The target was a DUF1059 domain-containing protein from Propylenella binzhouense: MAVRRRLPQKGCIGSENGPVRHANPTREADMKRIQCGQLVPGCTFKAQAETDEDVLLMEARHAREAHGIEVTPRFIDRAKTRITEVNPEGQQARG

The starting design was a 73-residue minibinder: MYRRFRRLLKSPRFRRKFERRAEKKPEYAEAFRGMGFKSAYSAAQDVVKKGAKKDPELGSEVMALFVNAVLDQ

The site on the target had a nonpolar middle formed by Leu56, Leu57, Ala60, Val71, Pro73 and Ile76, bordered by acidic Glu53, Asp54 and Asp77 and by basic Arg61 and Arg64. The binder laid its fifth helix across this surface, while its first helix met the target's Glu53 and Asp54. All structures and changes in binding were computed, and none was measured experimentally. Each design was made from the best one so far, called the parent, and compared with it.

The first design combined Glu61Met and Val67Ile in the fifth helix, and it ranked better. Methionine lay against the target's Pro73, as glutamate had. Isoleucine kept valine's contacts with the target's Leu57 and Val71 and also reached Leu56 and Ala60. Both mutations plausibly suited the nonpolar surface, and they were carried forward together.

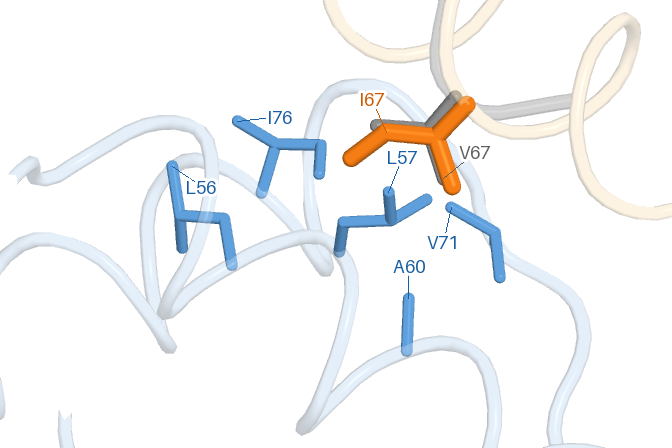
Val67Ile, with the old side chain in gray, the new one in orange, and target residues Leu56, Leu57, Ala60, Val71 and Ile76 in blue. In every panel, a dashed line is a polar contact in that particular model; the discussion ignores those that don't recur across predictions.

With Met63Tyr and Leu71Asp, predicted affinity was far lower. Tyrosine kept methionine's contact with the target's Ile76, touched Leu56 and hydrogen-bonded to the backbone of Glu53. Aspartate formed salt bridges with the target's Arg61 and Arg64 but gave up leucine's packing against Leu57 and Ala60. The new polar bonds may not have repaid the lost nonpolar cover, though the bulky tyrosine could also have been responsible.

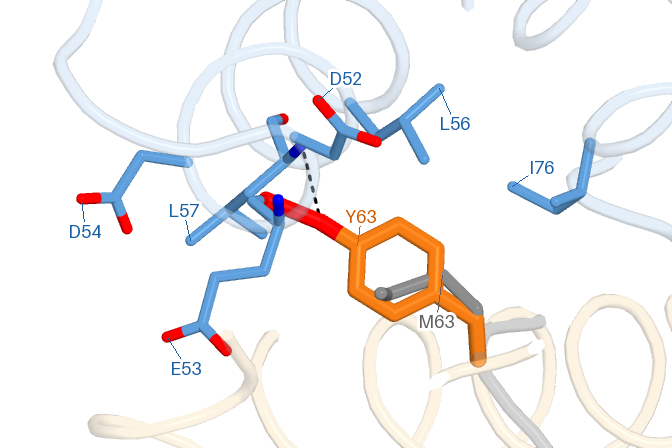
Met63Tyr near the target's Glu53, Leu56 and Ile76, with the parent overlaid on the new pose.

Phe5Val with Tyr28Lys ranked far worse. Phenylalanine in the first helix had rested against the target's Glu53, and tyrosine in the third helix against Pro73. Neither replacement held a steady contact, and salt bridges to the target's Asp54 and Glu70 also disappeared. One or both rings probably helped to seat the binder.

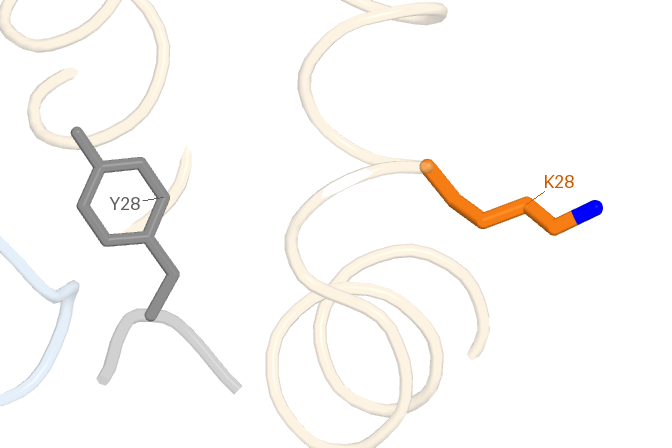
Tyr28Lys, with the parent overlaid on the new pose and no target residue near enough to draw.

Glutamine and leucine entered the fifth helix through Met61Gln and Ile67Leu, a pair expected to hurt binding. Glutamine still touched the target's Pro73, but offered that nonpolar ring a more polar partner. Leucine, which branches farther from the backbone than isoleucine, kept the target's Leu56, Leu57 and Val71 and lost Ala60.

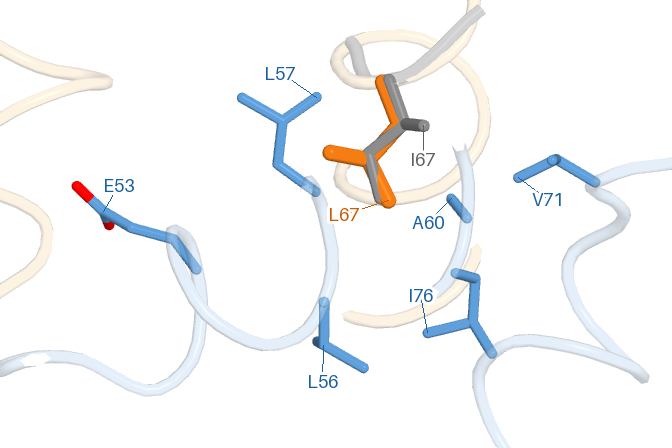
Ile67Leu among the target's Leu56, Leu57, Ala60 and Val71.

When Ile67Leu was paired with Tyr2Leu, the ranking stayed about level and the parent was retained. Binder Leu67 again missed the target's Ala60, while binder Leu2 traded a backbone hydrogen bond to Glu53 for packing against it. This suggested that glutamine had been the larger problem in the previous design, unless Leu2 was masking a cost here.

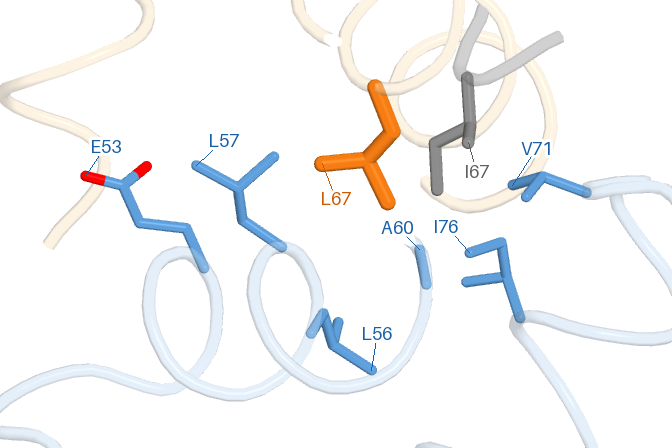
Ile67Leu beside target residues including Glu53, Leu57, Ala60 and Ile76.

Phe66Tyr alone left predicted affinity about the same and was not kept. Phenylalanine at this fifth-helix position had no steady target contact, whereas tyrosine lay against the target's Glu53 and hydrogen-bonded to it. Meanwhile, binder Phe5 switched from packing against that glutamate to a backbone hydrogen bond. Exposed hydrogen bonds compete with water, which may explain the lack of gain.

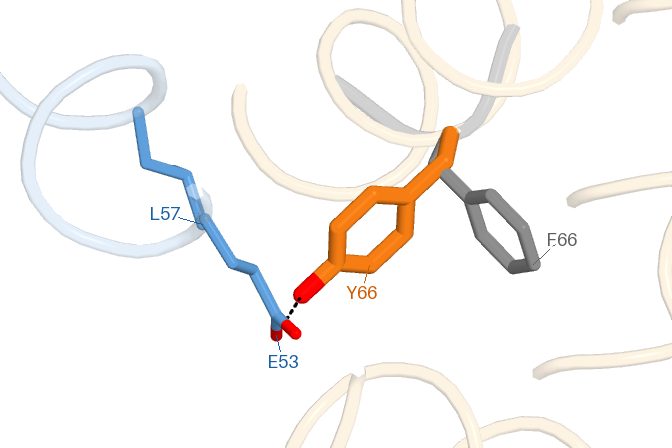
Phe66Tyr with the target's Glu53 and Leu57.

Arg4Lys and Asp72Tyr together made little difference to the ranking. In the first helix, lysine preserved arginine's salt bridge to the target's Asp54. Just past the fifth helix, tyrosine replaced a salt bridge to the target's Arg64 with packing against the same residue, so that charge pair appeared replaceable.

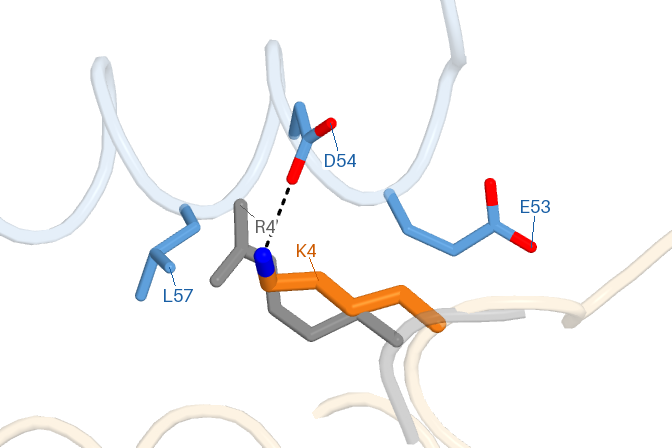
Arg4Lys near the target's Glu53, Asp54 and Leu57.

A design carrying Arg4Lys and Ala64Ser also ranked alongside the parent. Lysine again paired with the target's Asp54, adding a backbone hydrogen bond to Glu53 and contact with Leu57. Serine, in the middle of the fifth helix, kept alanine's fit against the target's Thr72 and Pro73 and hydrogen-bonded to the backbone of Val71. A small hydroxyl seemed to be accommodated without clear benefit.

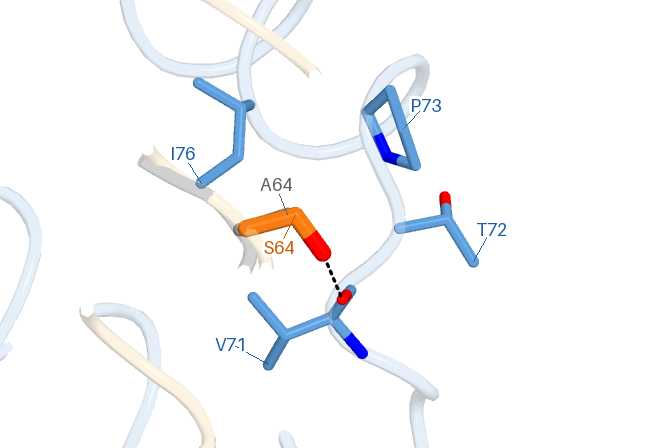
Ala64Ser beside the target's Val71, Thr72, Pro73 and Ile76.

Lys25His with Asn68Val was expected neither to help nor to hurt. Histidine, in a binder loop, lost the salt bridge to the target's Glu70. Valine packed against the target's Val71, whose backbone had been hydrogen-bonded to asparagine. Neither polar interaction looked essential, and the parent remained unchanged.

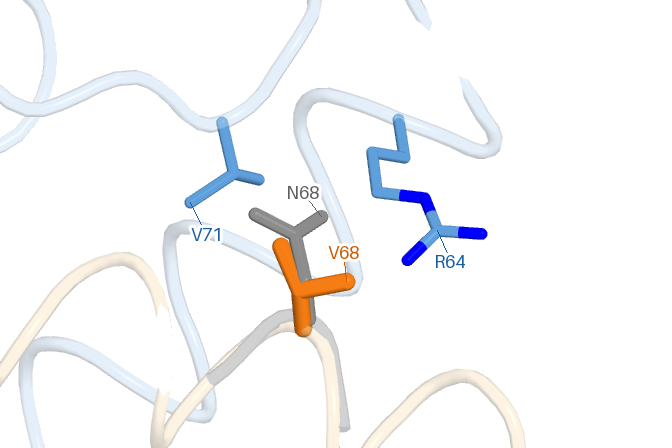
Asn68Val with the target's Arg64 and Val71.

Arg3Asn and Leu71Glu lowered predicted affinity. Binder position 3 lost its backbone hydrogen bond to the target's Glu53. Glutamate formed a salt bridge with the target's Arg61, but abandoned Leu57 and Ala60 and came near the like charge of Glu65. Both designs with an acid at binder position 71 had now fared poorly, hinting that leucine suited it better despite the nearby arginines, although each carried a second mutation.

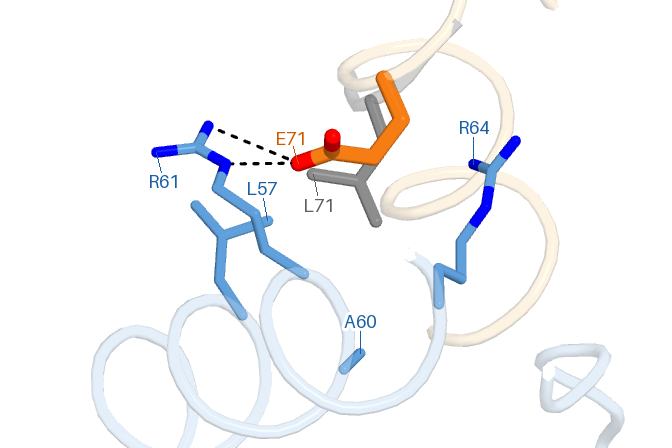
Leu71Glu among the target's Leu57, Ala60, Arg61 and Arg64.

The combination of Arg4Asn and Asn68Gln ranked worse. The short, neutral asparagine only grazed the target's Asp54, where arginine had made a salt bridge. Glutamine preserved the hydrogen bond to the backbone of the target's Val71 and added packing. Since lysine had been tolerated at binder position 4, the missing positive charge was the likelier cause.

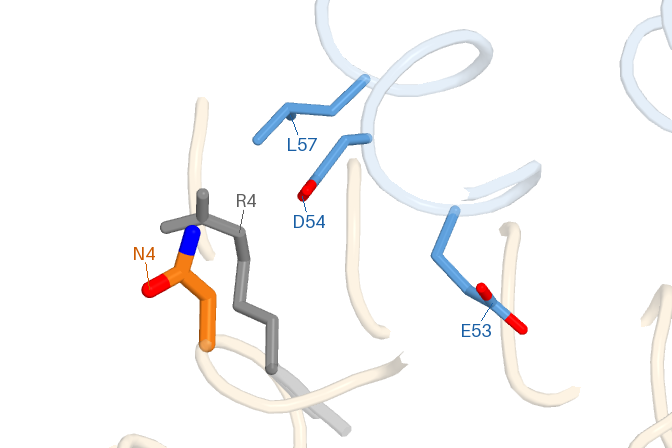
Arg4Asn near the target's Glu53, Asp54 and Leu57.

For Tyr2Val with Ala64Val, predicted affinity was lower. Binder Val2 lost the backbone hydrogen bond to the target's Glu53. Binder Val64 reached the target's Val71 as well as Thr72 and Pro73, but its neighbours suffered: Met61 lost the target's Pro73, and Ile67 lost Leu56 and Val71. The branched side chain may have wedged the helix away where alanine and serine had fitted.

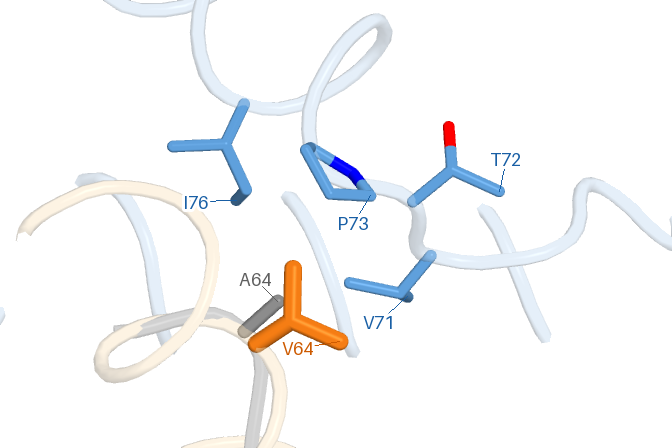
Ala64Val beside the target's Val71, Thr72 and Pro73, with the parent overlaid on the new pose.

The single mutation Ala29Leu ranked better and gave the new parent. Neither residue at this third-helix position made steady contact with the target. Elsewhere, the target's Leu57 gained contact with binder Phe5 and lost it with binder Leu71. These contacts did not explain the gain, which might have come from packing within the binder.

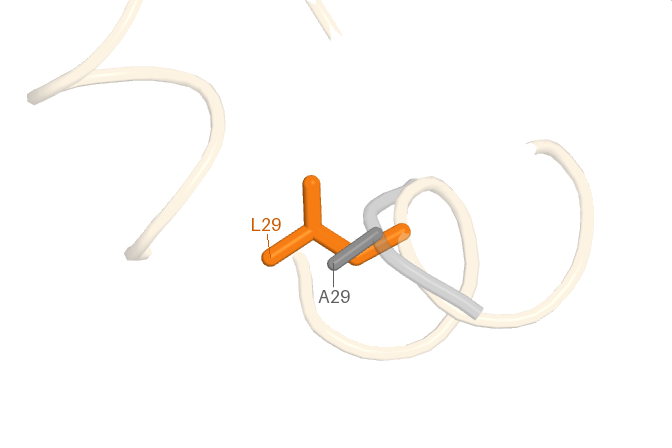
Ala29Leu, with no target residue near enough to draw.

Phe5His and Ser60Glu were together expected to hurt. Histidine hydrogen-bonded to the target's Glu53 but lost Leu57, and binder Tyr2 and Arg3 lost their backbone bonds to Glu53. In the fifth helix, serine had hydrogen-bonded to the target's Asp77, whereas glutamate put a negative charge beside it. Either that repulsion or the disturbed first helix could have outweighed glutamate's added packing.

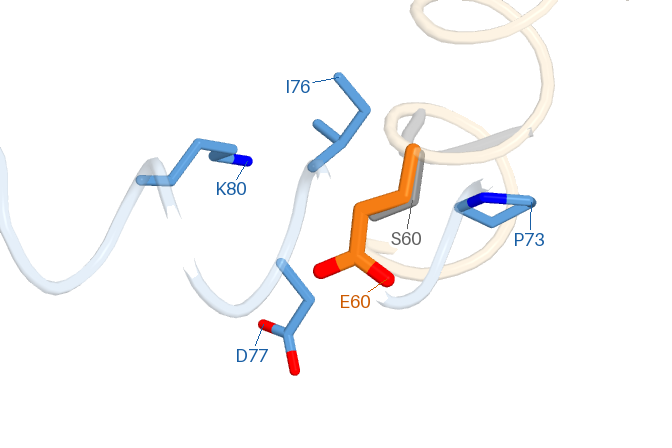
Ser60Glu near the target's Pro73, Ile76, Asp77 and Lys80.

With Gln45Leu and Phe66Tyr, predicted affinity was higher, and both passed into the parent. Position 45, in the binder's fourth helix, had no steady target contact before or after. Tyrosine again packed against and hydrogen-bonded to the target's Glu53, while binder Phe5 exchanged its packing for a backbone bond to that residue. Because Phe66Tyr alone had been neutral earlier, the gain could have come from Leu45 or from tyrosine acting in a changed binder.

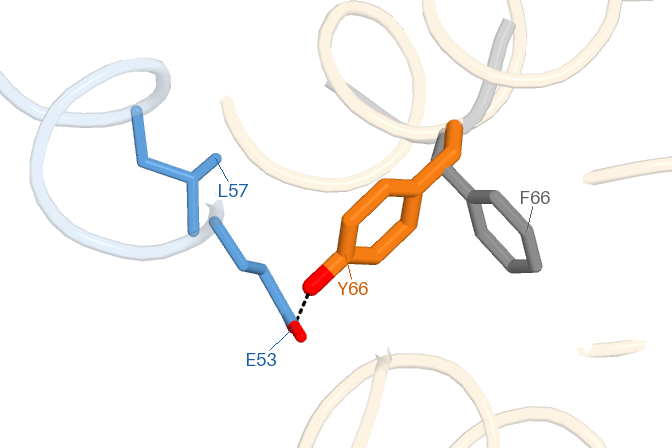
Phe66Tyr beside the target's Glu53 and Leu57.

Tyr66Lys, made alone, ranked far worse. Lysine formed a salt bridge with the target's Glu53 in place of tyrosine's hydrogen bond and packing. However, binder Arg3 and Arg4 lost their backbone bonds to Glu53, and Arg4 lost its salt bridge to the target's Asp54. Lysine may have competed with the first helix for this acidic patch in a way that the uncharged phenylalanine and tyrosine had not.

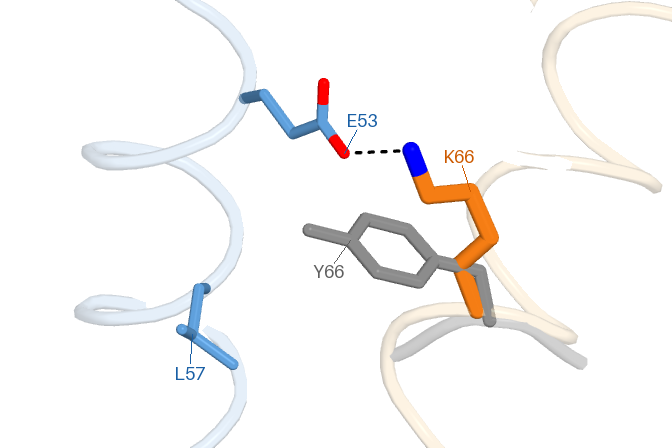
Tyr66Lys with the target's Glu53 and Leu57.

The best design carried Ala29Leu, Gln45Leu, Glu61Met, Phe66Tyr and Val67Ile, ranked far better than the start, and had a confidently predicted interface: MYRRFRRLLKSPRFRRKFERRAEKKPEYLEAFRGMGFKSAYSAALDVVKKGAKKDPELGSMVMALYINAVLDQ

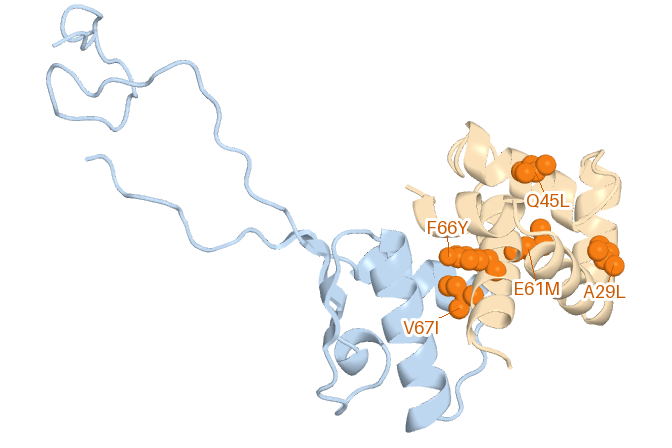
The final complex, with the target in pale blue, the binder in pale orange and the side chains that differ from the start as orange spheres.

Against this target, the predictions favored a largely nonpolar face on the binder's fifth helix. Met61 covered the target's Pro73, Ile67 its Leu56, Leu57 and Val71, Val70 its Leu57, and Leu71 its Ala60, Arg61 and Arg64. Small residues suited the rest of that face: alanine or serine at binder position 64, and serine at 60 opposite the target's Asp77. At the acidic edge, the favored arrangement had the backbone of binder residues 3 to 5 bonded to the target's Glu53, arginine or lysine at 4 paired with Asp54, and an uncharged aromatic ring at 66. The better designs also kept binder Phe5 and Tyr28, and the best had leucines at 29 and 45 without steady target contact.

The clearest thing to avoid was lysine at binder position 66. Paired mutations also argued, less certainly, against acids at 60 or 71, valine at 64 and loss of the charge at 4. Overall, the predictions favored preserving the nonpolar packing and the first helix's hold on the target over adding salt bridges at their expense.